The starting design is a 65-residue minibinder that lays its strands and loops against a LAGLIDADG homing endonuclease domain-containing protein from the Patescibacteria group. All structures and binding effects described here are computed predictions, with no laboratory measurement behind them.

Target sequence: MGSRSKIAKEIERAYIAGFLDGDGSLMLQLKKRSDSKRGIRFMTTICFYQDTRHEKTLYWIKKVLGIGYISRRNDGMTELRINGYKQIRNILKNLLPYIRFKKLQACSLIQACEILSNTKFSKLTKKQLTKLVDLILVIQGENYVTKRKKTKSELHKILDLTP

Starting binder: MTLEEKKKKALAVAEKVKKELGKKDVKLELVVDPDDPDEIYVIIDGRALEIEFDGDEVVYKLFQR

Modelled complex:
């Protein structure tokens, strides 16, 4: 019974990469905890979107990737959300050969995940923080959705990178 | 608090919210952020309840988008 599972996994990766290109988002965000004295962390997200009437494919993607949670929005859309620095890095490395539109965002998020998976927030150097801000700007610049985006100046202020 | 204690408290909060919403027979799905054990989500009837821990204190938001 040869290695058909490997071929099927390549077909699955190609399909999911196409889905990501069409109906997904890659996100690197600076997140503030509610009521947390610690304050700030970076959050990495892969999100897949679909009209709730057609959400079944999101459950299939979740099964194939083995991670994430599915939730419905109030506007008739359903999301599959995936977090985790190491997990997202590994997923995106596997999808990268098949991504056509979001390759820059995927490469940028992989770089961020490498930094974040290897270094606790409190140990990030100013050079690493500056790089992470640059990666945020690249990723959000390629996302043309109208949601408010933080500027370089705002991110530097939050991270104490301004003189 | 240990991660297992946080999970138990998160499920207890979710059961209370589920009851307040009148959602009988709805199974709960618990999801922990891999990079932040103080961030737990519980899915109630397809909606995400976001639960955060600040030490021993619990803060939650019923997710509505």
């Amino acid at each position: 019974m040869g290695s058909r599972s490997k071929i099927a996994k390549e077909i699955e990766r190609a399909y999911i990469a196409g889905f990501l290109d069409g109906d997904g988002s890659l996100m690197l965000q600076l997140k503030k905890r509610s009521d947390s004295k610690r304050g700030i962390r970076f959050m990495t997200t892969i999100c897949f979107y679909q009209d709730t009437r057609h959400e079944k494919t999101l459950y299939w993607i979740k099964k194939v990737l083995g991670i994430g949670y599915i939730s419905r929005r109030n506007d008739g859309m359903t999301e599959l959300r995936i977090n985790g620095y190491k997990q997202i890095r590994n997923i995106l490395k596997n999808l990268l050969p098949y991504i056509r539109f979001k390759k820059l965002q995927a490469c940028s998020l992989i770089q961020a995940c490498e930094i974040l998976s290897n270094t606790k927030f409190s140990k990030l150097t100013k050079k690493q923080l500056t790089k992470l801000v640059d990666l945020i700007l690249v990723i959000q610049g390629e996302n043309y959705v109208t949601k408010r985006k933080k500027t370089k100046s705002e991110l530097h202020k939050i991270l104490d990178l301004t003189p | 608090m240990t991660l297992e204690e946080k999970k138990k408290k998160a499920l207890a909060v979710a059961e209370k919210v589920k009851k307040e919403l009148g959602k009988k027979d709805v199974k709960l799905e618990l999801v922990v952020d891999p990079d932040d054990p103080d961030e737990i989500y519980v899915i109630i009837d397809g909606r995400a309840l976001e639960i955060e821990f600040d030490g021993d204190e619990v803060v939650y938001k019923l997710f509505q988008r």

An acidic binder loop meets a basic patch on the target: D33 pairs with target R41, D38 with target R33, and D36 with both. In the same loop, P34 and D35 nestle around target G84. Binder V31, Y41 and I43 gather against target Y69, while binder G46 and R65 form backbone hydrogen bonds with target R72 and N74, respectively. Each round alters the parent sequence, meaning the best design so far.

Round 1 combines E29->R, D54->S and K61->E, and the modelled interface deteriorates sharply. In the parent, these strand residues supply a salt bridge to target K62, packing against target S36 and a hydrogen bond to target S34, respectively. The variant has no reliable placement. Putting arginine opposite a lysine may contribute, but the swaps cannot be judged separately.

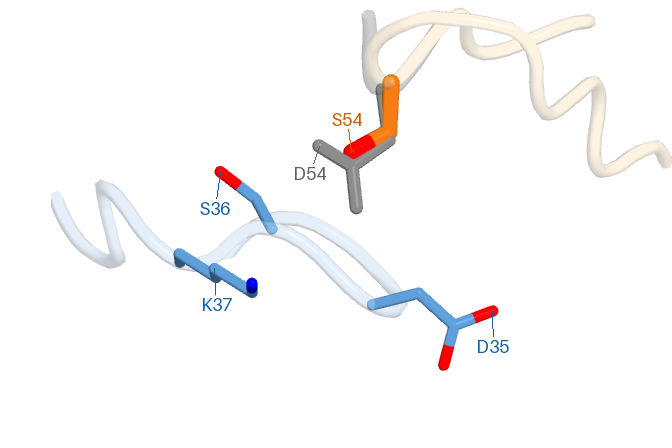
D54->S overlaid on the parent's pose, with the old side chain gray, the new one orange, and target D35, S36 and K37 blue. Dashes in these pictures mark polar contacts in a single prediction; only those that persist from model to model count as bonds in the text.

Round 2 brings I43->S, A48->V and E52->R, and the modelled interface improves. On the second strand, S43 gives up isoleucine's contact with target Y69. On the third, V48 rests against target Y69 and S71, which alanine only grazed. R52 trades a hydrogen bond to target S34 for packing against target R33, despite their shared positive charge. Binder E39 and R47 also lose polar links to target K31 and N74. Valine's added surface may outweigh these costs, though no swap is isolated. All three enter the parent sequence.

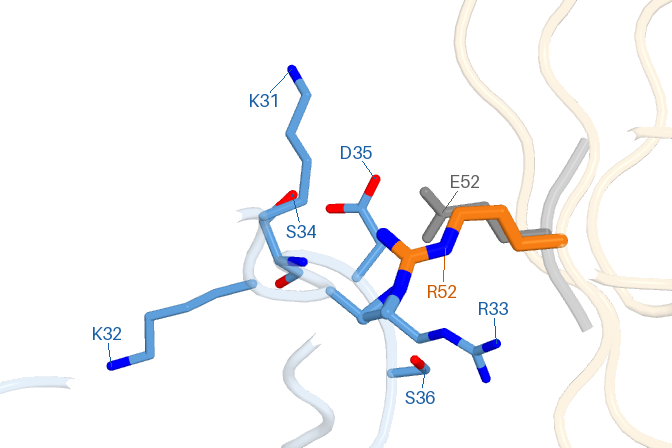
E52->R beside the target stretch from K31 to S36.

With D35->M, Y41->F and K61->Y in round 3, the modelled interface deteriorates greatly. Binder D35 had hydrogen-bonded to the backbone of target Y85, and Y41 had leaned on target Y69, while K61 had no lasting partner. No dependable binding arrangement emerges. Methionine's inability to replace aspartate's hydrogen bond is one possible cause.

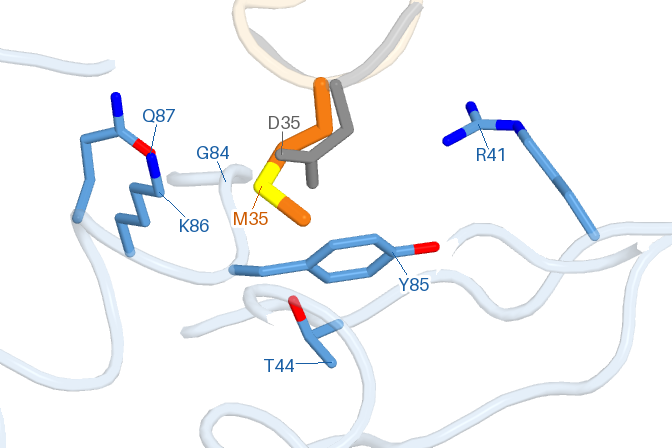
D35->M overlaid on the parent's pose, near target G84, Y85 and Q87.

Round 4 tries V48->K alone, and the modelled interface deteriorates severely. Valine sat against target Y69 and S71, whereas the lysine variant cannot be placed with confidence. A long, charged side chain probably suits this compact packing site poorly.

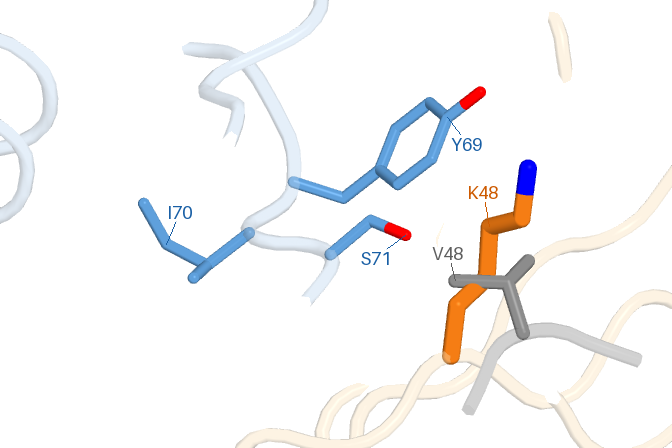
V48->K with target Y69, I70 and S71.

The swap in round 5 is D33->A, and the modelled interface deteriorates sharply. Alanine removes the loop carboxylate that paired with target R41, and the binder has no convincing position afterward. Because the swap stands alone, it suggests that this salt bridge is an important anchor.

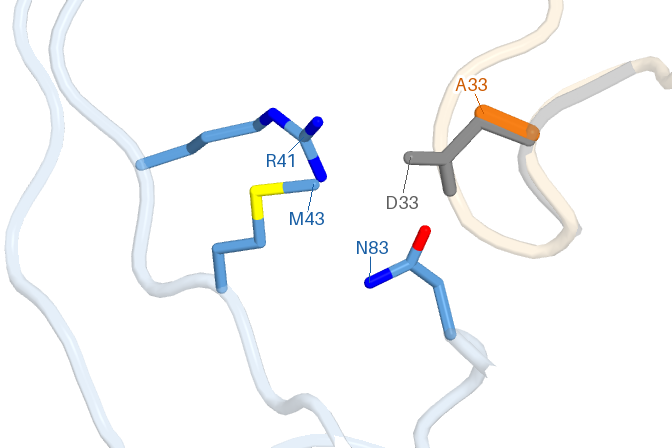
D33->A overlaid on the parent's pose, near target R41, M43 and N83.

In round 6, V48->L makes the modelled interface deteriorate. Leucine still contacts target Y69 and S71, and binder R65 even recovers its backbone bond to target N74, so the contacts do not explain the decline. Valine's smaller, beta-branched shape, generally favorable in strands, may fit better.

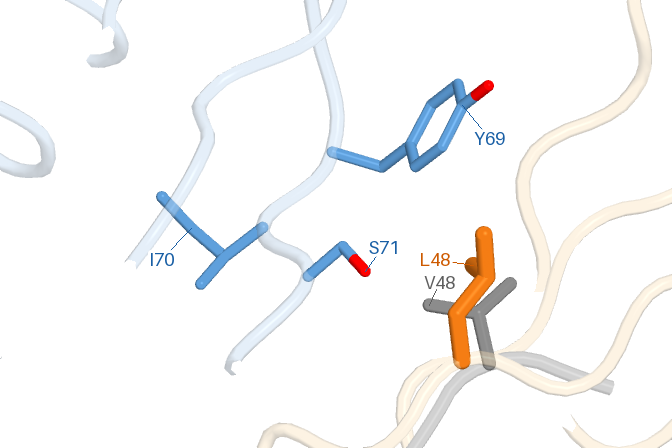
V48->L beside target Y69, I70 and S71.

Round 7 joins E29->S, P34->Q and G46->E, bringing a large deterioration in the modelled interface. E29 had paired with target K62, P34 had fitted against target N83, G84 and Q87, and G46 had bonded to the backbone of target R72. The variant's placement is uncertain. Proline and glycine both shape loops in ways other residues struggle to copy, so either loss could matter.

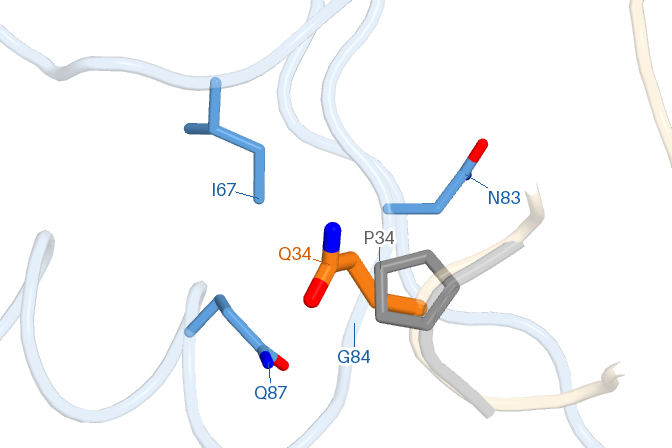
P34->Q overlaid on the parent's pose, near target N83, G84 and Q87.

After D38->Q, S43->M and G46->L in round 8, the modelled interface deteriorates greatly. D38 and S43 only brushed target R33 and I70, while G46 held the backbone bond to target R72. No trustworthy pose remains. Losing glycine is a suspect shared with the previous round, although neither round isolates it.

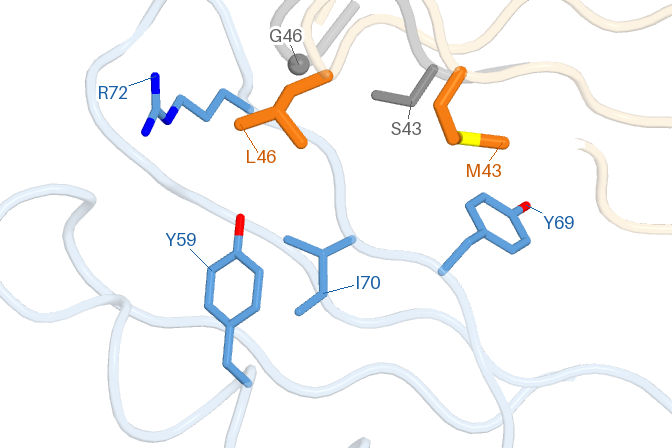
G46->L and S43->M with target Y59, Y69, I70 and R72.

Round 9 introduces D36->A, E39->N and F63->M, and the modelled interface deteriorates steeply. Binder D36 had formed salt bridges with target R33 and R41, whereas E39 and F63 made only glancing contacts. Removing two negative charges near the target's arginines plausibly explains why the binder no longer docks reliably.

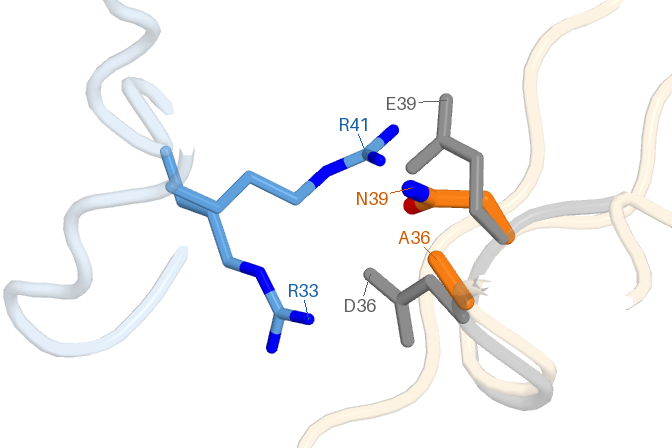
D36->A and E39->N overlaid on the parent's pose, near target R33 and R41.

In round 10, F53->D causes the modelled interface to deteriorate severely. This third-strand phenylalanine scarcely reached target R33, so direct contacts do not account for the loss of a credible pose. It may instead support the binder's own fold, a job poorly suited to aspartate.

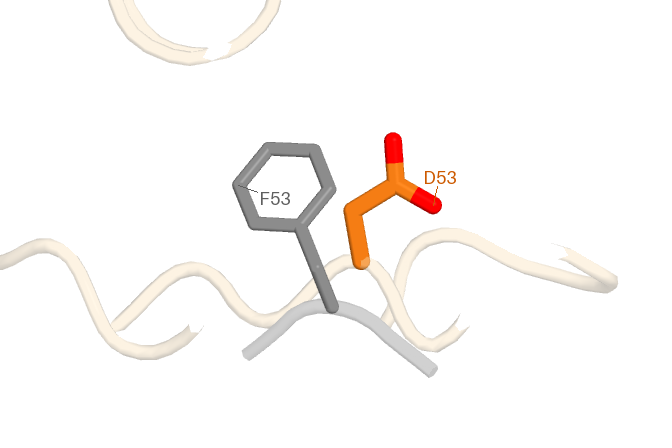
F53->D, with no target residue close enough to be drawn.

Round 11 tests P34->D, and the modelled interface deteriorates. Aspartate stays against target G84 and Q87 but loses N83, and the binder shifts. New links from binder E39 to target R41 and from binder S43 to the backbone of target I70 do not compensate. Proline's rigid ring probably helps seat this loop.

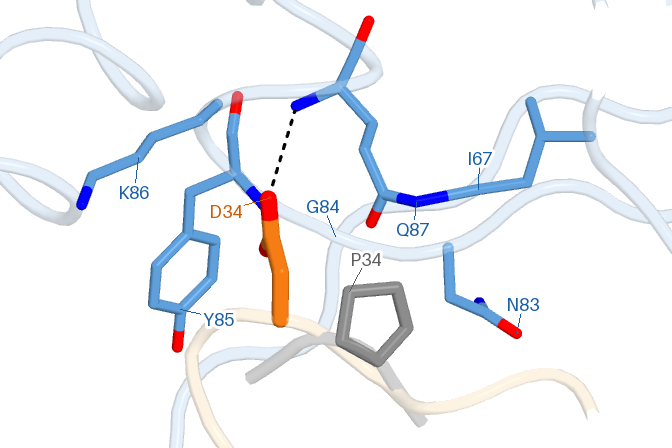
P34->D among target N83, G84, Y85 and Q87.

With Q64->W in round 12, the modelled interface deteriorates. Near the binder's C-terminus, glutamine's hydrogen bond to target N74 gives way to tryptophan lying across target R72, R73 and N74. Binder D45 also gains a salt bridge to target R72. The broader contact does not help, perhaps because this polar region favors a slimmer hydrogen-bonding partner.

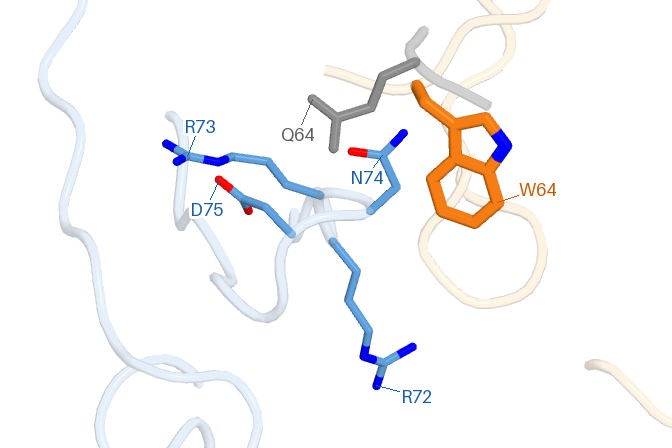
Q64->W alongside target R72, R73, N74 and D75.

Round 13 applies E39->I, R52->L and Q64->A, and the modelled interface deteriorates. I39 settles against target R41, L52 contacts target R38 in place of R33, and A64 loses the bond to target N74. Binder E50 gains a salt bridge to target R33, but D36 loses its own to both arginines and P34 parts from target Q87. The cost may therefore lie partly in the loop, which was not itself edited.

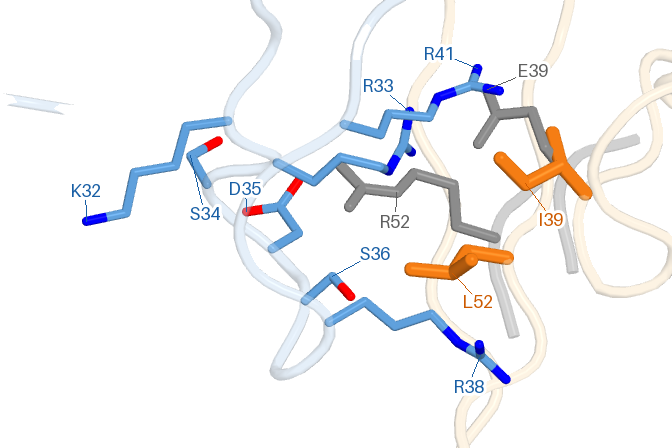
R52->L and E39->I near target R33, R38 and R41.

Round 14 makes the swap L62->A, and the modelled interface improves greatly. Neither side chain at this fourth-strand position keeps a contact with the target, so the effect appears indirect. Nearby, binder Q64 gains hydrogen bonds to target Y69 and S71, and R65 regains its backbone bond to target N74. Binder E29, meanwhile, loses its salt bridge to target K62. The smaller side chain may let the binder's tail settle more favorably. A62 joins the parent sequence.

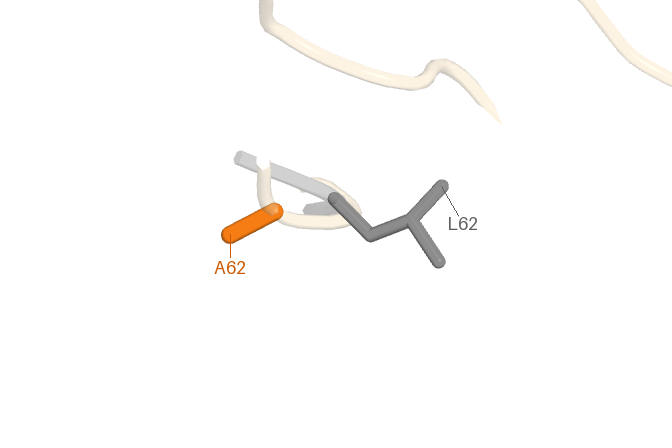
L62->A, with no target residue near enough to appear.

Under V48->A, R52->E and A62->G in round 15, the modelled interface deteriorates sharply. V48 had packed against target Y69 and S71, and R52, still alongside target R33, had by now formed a salt bridge with target D35. The variant has no well-defined placement. Reduced packing, a reversed charge and a more flexible strand could each contribute.

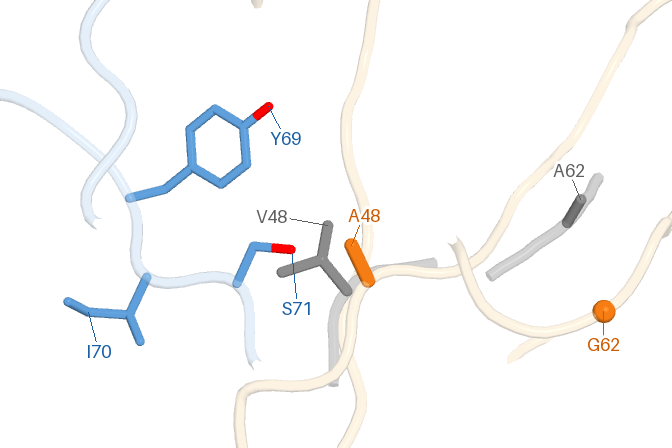
V48->A and A62->G with target Y69, I70 and S71.

Round 16 tries E29->Q, and the modelled interface deteriorates. Neither the parent's glutamate nor the new glutamine holds a target contact from this first-strand position, so the contacts leave the result unexplained. A longer-range benefit of negative charge is possible.

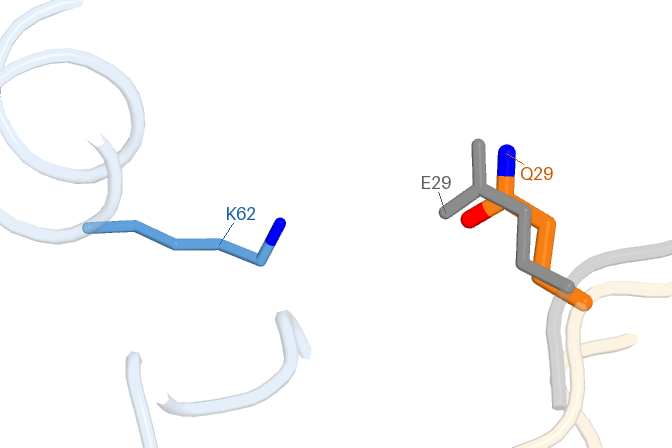
E29->Q shown with target K62.

Round 17 combines E29->I, R52->E and R65->M, and the modelled interface deteriorates greatly. E29 had no stable partner, R52 had paired with target D35, and R65 had bonded to the backbone of target N74 while lying near the like-charged R73. No reliable complex is predicted. As in round 15, glutamate at position 52 might repel target D35, but the accompanying swaps prevent a firm conclusion.

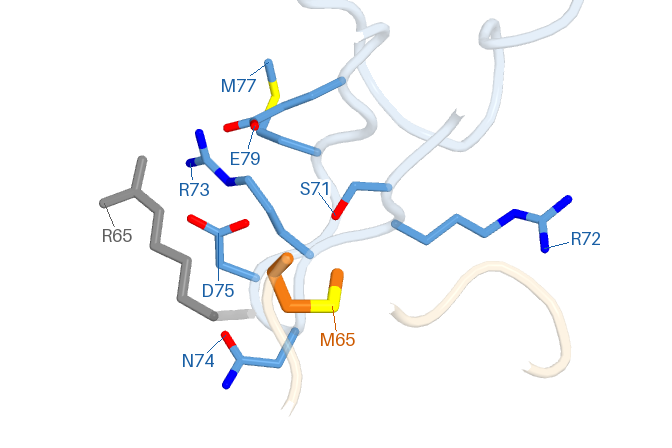
R65->M overlaid on the parent's pose, near target R72, R73 and N74.

The best design is the one from round 14, carrying I43->S, A48->V, E52->R and L62->A. Its modelled interface is confidently predicted and much improved over the start.

Final binder: MTLEEKKKKALAVAEKVKKELGKKDVKLELVVDPDDPDEIYVSIDGRVLEIRFDGDEVVYKAFQR

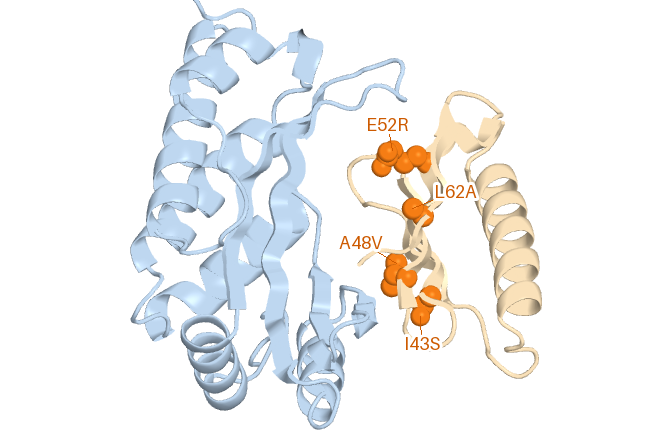
The whole final complex, with the target pale blue, the binder pale orange and the side chains that differ from the start as orange spheres.

Against this target, the predictions favor an acidic, well-shaped binder loop, with D33 and D36 facing target R41, P34 fitted against target N83, G84 and Q87, and D35 bonding to the backbone of target Y85. Single swaps support D33 and P34 most directly. Around target Y69, the favored packing comes from binder V31, Y41 and a compact V48, where leucine fares worse and lysine far worse.

Along the target's stretch from Y69 to N74, the predictions favor backbone bonds from binder G46 and R65, a polar Q64, and alanine rather than leucine at nearby position 62. Binder R52 offers a positive partner for target D35, though its value, like that of G46, is inferred from combined swaps. The changes to avoid are stripping the loop's negative charge, enlarging position 48 and placing tryptophan at 64. Binder E29 and F53 are also worth keeping, since even residues with little target contact can matter to predicted binding.